Student: What is the target, and where does the binder sit?

Tutor: It is a phage head closure protein, possibly just one domain. The site is mostly strands and loops, with both nonpolar and charged side chains.

Student: Here is the target: MSVGDPIVIERSEDGIDWQPWMTLHCLNVNKTRSTEYVEAGGEQNASYVTFRVRWNRRLPEVEADTTRHRIVWRGRVFDIRGYDDYQYQHRKVDLAGVSYG

And the starting antibody Fv: VH: DVQLQESGPSLVKPSQTLSLTCSVTGDSYTDGSVSWIRKFPGNRLEYMGYVFYNGTTNYNPSLKSRISITRDTSKNQYYLDLNSVTTEDTATYYCANLFGYYWGQGTLVTVSA VL: DIVLTQSPATLSVTPGNSVSLSCRASQSVDDNLHWYQQKSHESPRLLIKAVSIRASGIPSRFSGSGSGTDFTLSINSVETEDFGMYFCQQYDIITNTFGGGTKLEIK

Tutor: Numbering runs sequentially along each chain. Structures and outcomes alike are inferred from computer predictions, not measured. We compare each candidate with the reference, the best design so far.

Student: Do heavy F to M at position 52, light I to R at 53 and light D to S at 92 cost us binding?

Tutor: Yes, a large predicted loss. Heavy F52 lies against target V8, E10 and P20, and light I53 against V3 and G4. Losing either nonpolar contact could hurt, but no reliable pose emerges to show which.

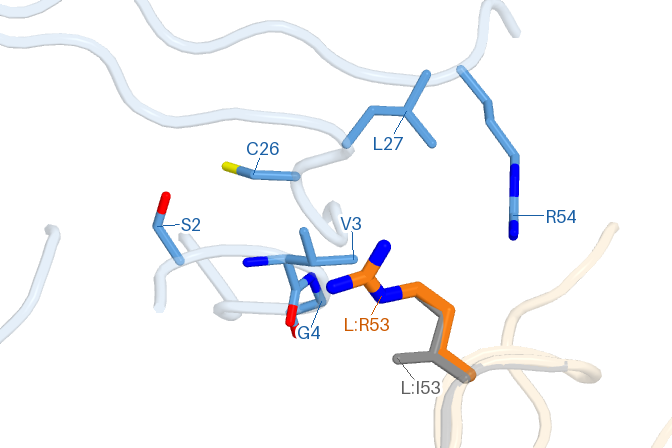
Light I to R at 53, overlaid on the reference pose near target V3 and G4, with the old side chain gray, the new orange and the target blue. Each close-up shows one of several predicted models, with close polar atoms joined by dashes; the text goes by what most predictions agree on, which may be fewer bonds.

Student: Explain what heavy F to I at position 99 does.

Tutor: It impairs predicted binding. This CDR-H3 ring covers target P6 and V8, whereas isoleucine reaches only P6, probably being too short. Hydrogen bonds to target W18 and Q19 also disappear.

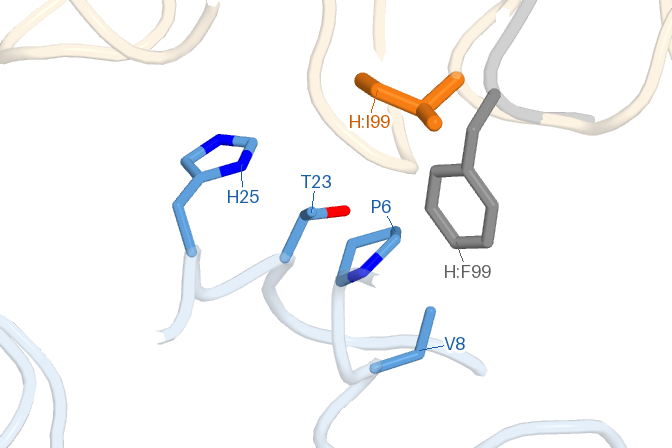
Heavy F to I at 99, with target P6 and V8.

Student: Is the candidate with light S to K at position 52, Y to R at 91 and I to F at 93 predicted to bind better?

Tutor: No, far worse, and its placement is uncertain. Lysine may repel target R54, serine's hydrogen-bond partner, and phenylalanine may crowd isoleucine's spot against target V8, P20, W21 and M22. No edit is isolated.

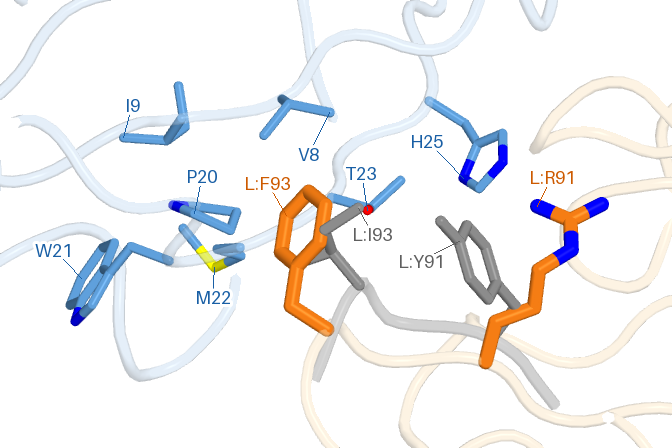
Light I to F at 93 and Y to R at 91, overlaid on the reference pose near target M22 and T23.

Student: How's binding affected by heavy D to S at position 31, F to L at 52 and F to L at 99?

Tutor: Very negatively, in the prediction, with no dependable pose. Both rings touching target V8 go, as does the aspartate that hydrogen-bonds to target G75's backbone. Leucine may be too small a replacement.

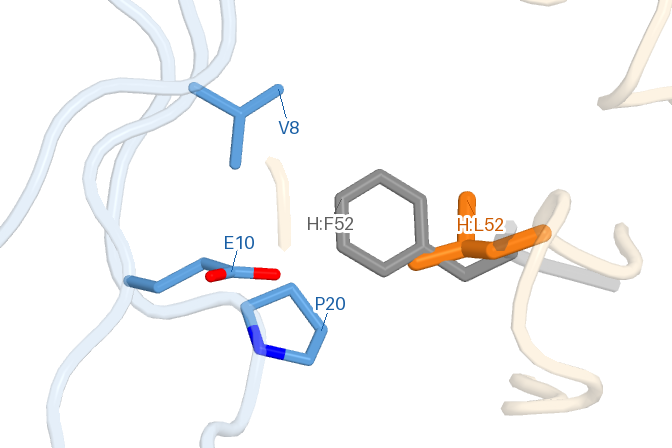
Heavy F to L at 52, overlaid on the reference pose near target V8, E10 and P20.

Student: After light D to S at position 30, D to L at 31 and D to S at 92, is binding more or less avid?

Tutor: Much less, the model suggests, and it settles on no pose. Light D31 had a salt bridge to target R54; the others only grazed the target. Removing three acids near arginines plausibly spoils the charge match.

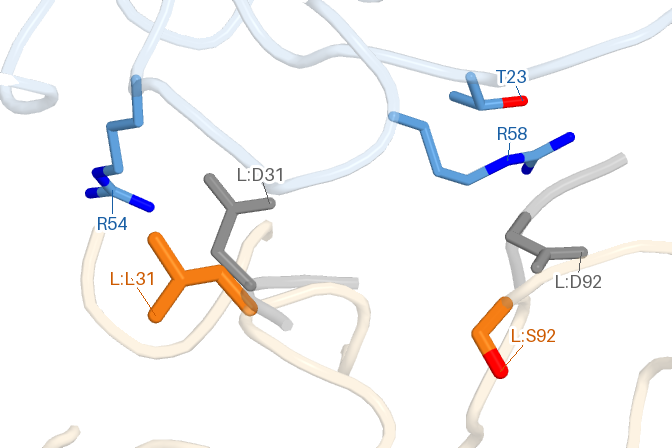
Light D to S at 92 and D to L at 31, overlaid on the reference pose near target R54 and R58.

Student: Tell me if heavy D to V at position 31, heavy N to S at 54 and light D to Q at 92 compromise binding.

Tutor: Yes, severely, as modelled. Heavy D31 and N54 hydrogen-bond to the target backbone at G75 and W18. Valine's side chain cannot, and serine may fall short, but without a trustworthy pose that is conjecture.

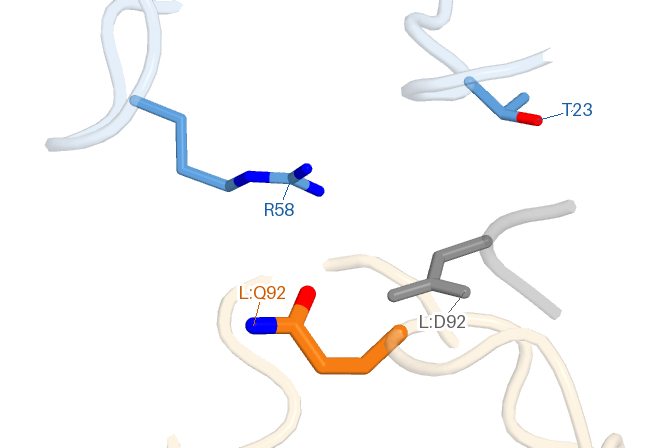
Light D to Q at 92, overlaid on the reference pose near target T23 and R58.

Student: Does light A to L at position 50 cost us anything?

Tutor: Yes, much predicted binding is lost. Leucine still touches target H25, but the hydrogen bonds from this position's backbone and light S52 to target R54 vanish. The bulk probably pushes CDR-L2 away.

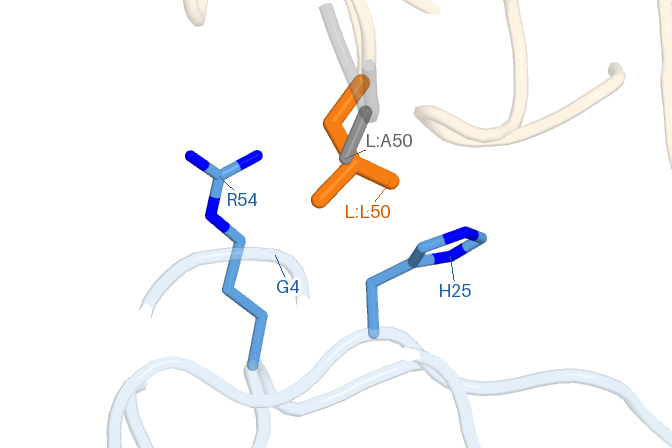
Light A to L at 50, with target H25 and R54.

Student: Explain what heavy F to Y at position 52 does.

Tutor: It enhances predicted binding and becomes the reference. The ring keeps its contacts with target V8, E10 and P20, while the added hydroxyl hydrogen-bonds to E10. Heavy Y101 gains a bond to target H25, though heavy Y53 loses one to R70.

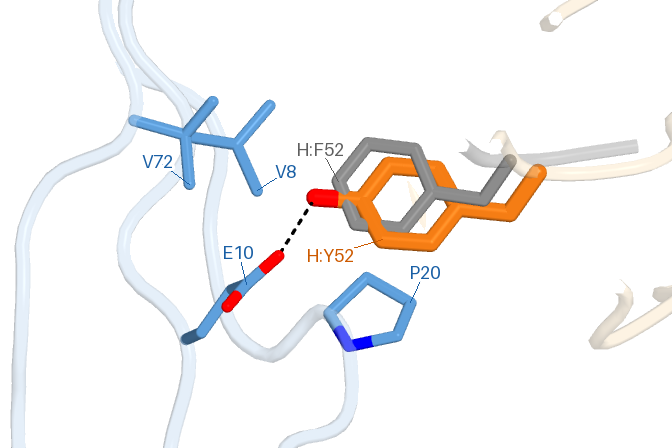
Heavy F to Y at 52, with target V8, E10 and P20.

Student: Is heavy T to I at position 56 predicted to be better?

Tutor: No, comparable, so the reference stays. A hydrogen bond to target Q19 gives way to packing against Q19 and P20, and heavy Y101 loses its bond to target H25. The changes apparently cancel.

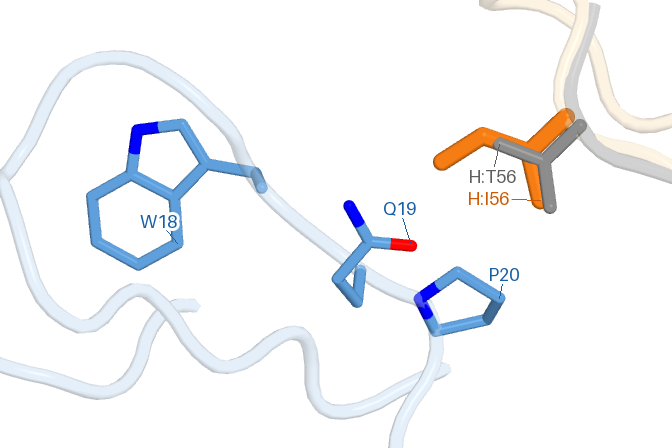
Heavy T to I at 56, with target Q19 and P20.

Student: How's binding affected by heavy D to F at position 31, light S to R at 52 and light I to L at 93?

Tutor: Negatively, the model says. Phenylalanine rests against target G75, but arginine brings like charge beside target R54, which loses its bonds to light S52 and A50. Leucine gives up target P20 and W21 while reaching T23. Repulsion is a plausible contributor.

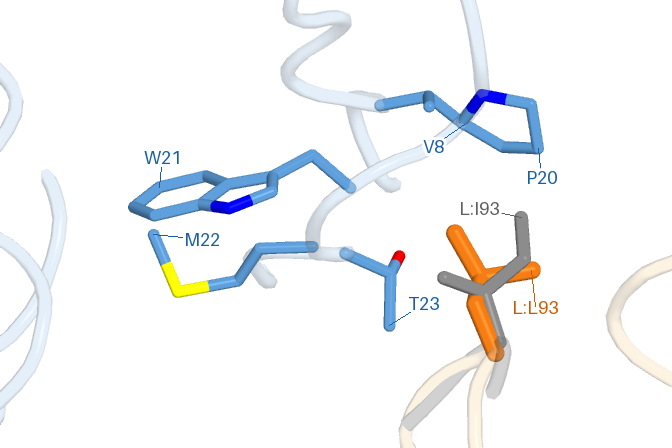
Light I to L at 93, with target V8, P20, W21, M22 and T23.

Student: After heavy D to E at position 31, N to F at 54 and F to Y at 99, is binding more or less avid?

Tutor: Far less, as computed. Glutamate finds no steady partner. Phenylalanine trades the bond to target W18 for contact with E10, V72 and V77, and tyrosine keeps P6 but loses V8 and T23. Heavy Y53 also releases its bond to target E10. A new salt bridge from light D92 to target R58 evidently cannot compensate.

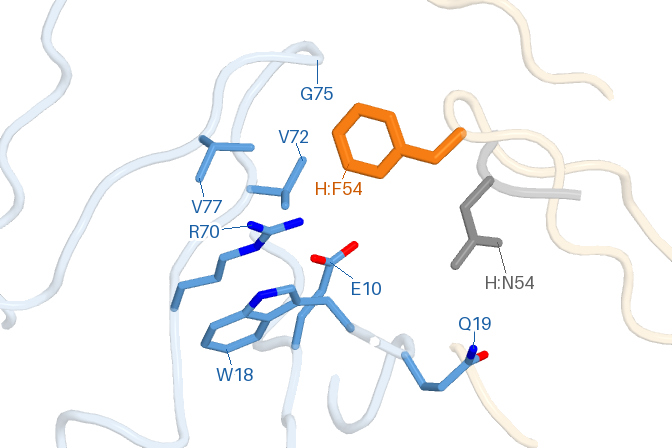
Heavy N to F at 54, with target E10, W18, V72 and V77.

Student: Tell me if heavy T to I at position 56, light S to D at 52 and light I to L at 94 compromise binding.

Tutor: They don't; predicted binding strengthens, and all three enter the reference. Aspartate turns a hydrogen bond with target R54 into a salt bridge. Heavy I56 lies against target Q19 and P20, light 94 remains marginal, and light S28 and D30 engage target R57. The salt bridge is an appealing explanation, since the heavy edit alone was neutral, but it isn't isolated.

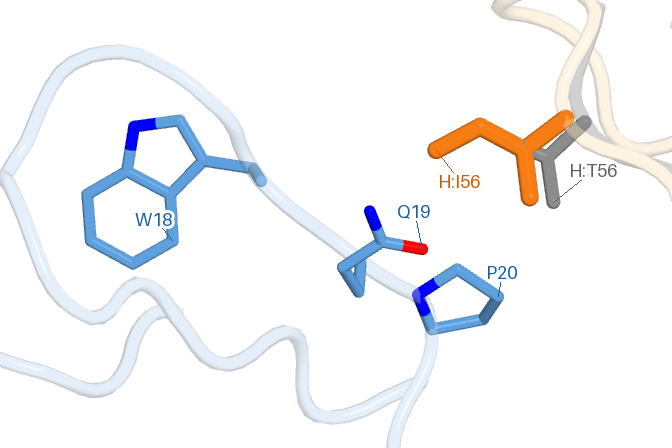
Heavy T to I at 56, with target W18, Q19 and P20.

Student: Does heavy Y to N at position 52 cost us anything?

Tutor: Yes, a great deal of predicted binding. Asparagine merely brushes target P20, abandoning V8 and E10, and the pose shifts. Polarity apparently cannot replace the ring.

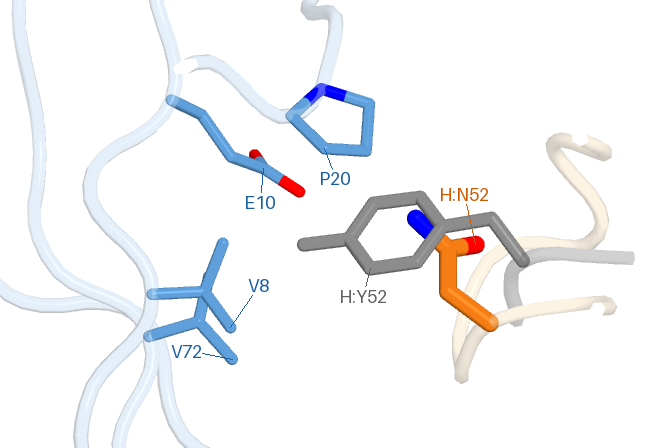
Heavy Y to N at 52, with target V8, E10 and P20.

Student: Explain what heavy Y to V at position 52, light D to W at 30 and light A to E at 50 do.

Tutor: They greatly impair predicted binding, leaving no credible pose. The tyrosine ring goes, light D30 can no longer pair with target R57 and R58, and light 50 grows beside target H25. Any could be responsible.

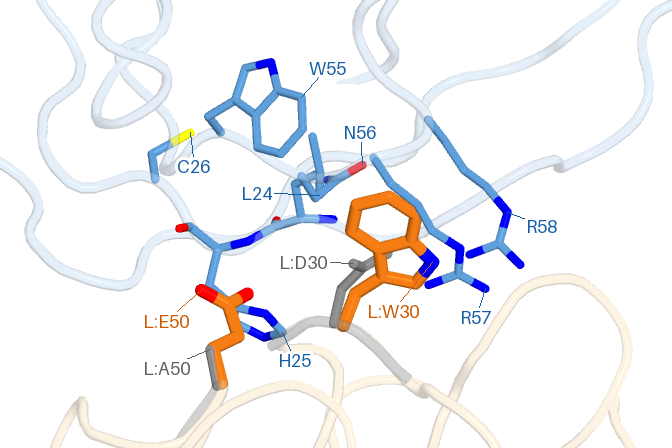
Light D to W at 30 and A to E at 50, overlaid on the reference pose near target H25, R57 and R58.

Student: Is heavy Y to F at position 52 predicted to be better?

Tutor: No, worse. The ring contacts persist and only the hydrogen bond to target E10 goes, which supports the hydroxyl's value.

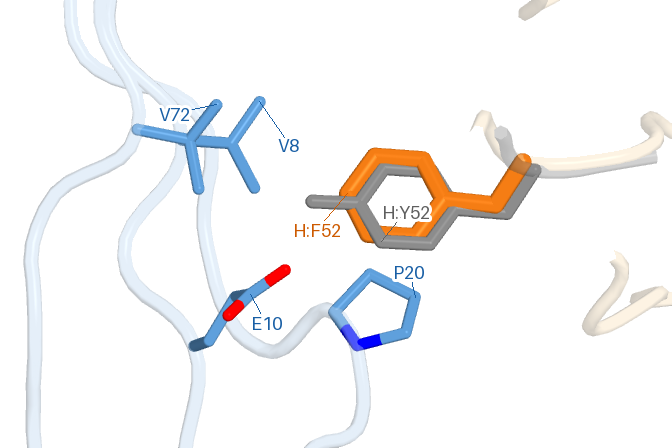
Heavy Y to F at 52, with target V8, E10 and P20.

Student: Which design comes out best?

Tutor: The one carrying heavy Y52 and I56 with light D52 and L94. It has a confidently modelled interface and is predicted to bind far better than the start: VH: DVQLQESGPSLVKPSQTLSLTCSVTGDSYTDGSVSWIRKFPGNRLEYMGYVYYNGITNYNPSLKSRISITRDTSKNQYYLDLNSVTTEDTATYYCANLFGYYWGQGTLVTVSA VL: DIVLTQSPATLSVTPGNSVSLSCRASQSVDDNLHWYQQKSHESPRLLIKAVDIRASGIPSRFSGSGSGTDFTLSINSVETEDFGMYFCQQYDILTNTFGGGTKLEIK

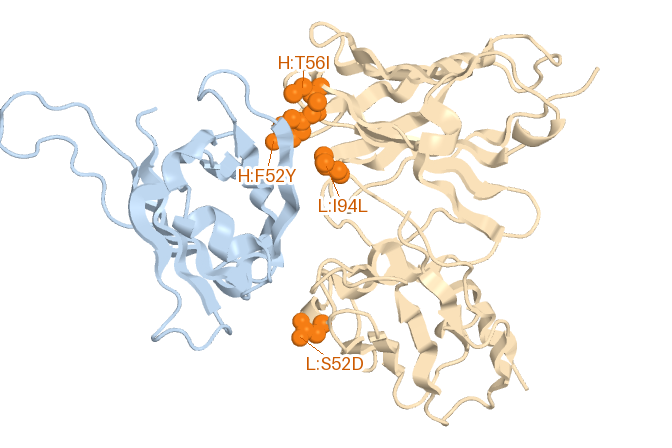
The final complex, target pale blue and binder pale orange, with side chains that differ from the start as orange spheres.

Student: So what does this target want?

Tutor: The predictions favor aromatic rings over target P6, V8 and P20: phenylalanine at heavy 99, and tyrosine at heavy 52, whose hydroxyl reaches target E10. Heavy Y53, N54 and Y101 supply hydrogen bonds, and heavy 56 accepts threonine or isoleucine. Light 50 does best small. On evidence from combined edits, they also favor isoleucine at light 93 and acids at light 30, 31, 52 and 92, facing target R54, R57 and R58. Avoid shrinking those rings, enlarging light 50 or placing positive charge beside target R54.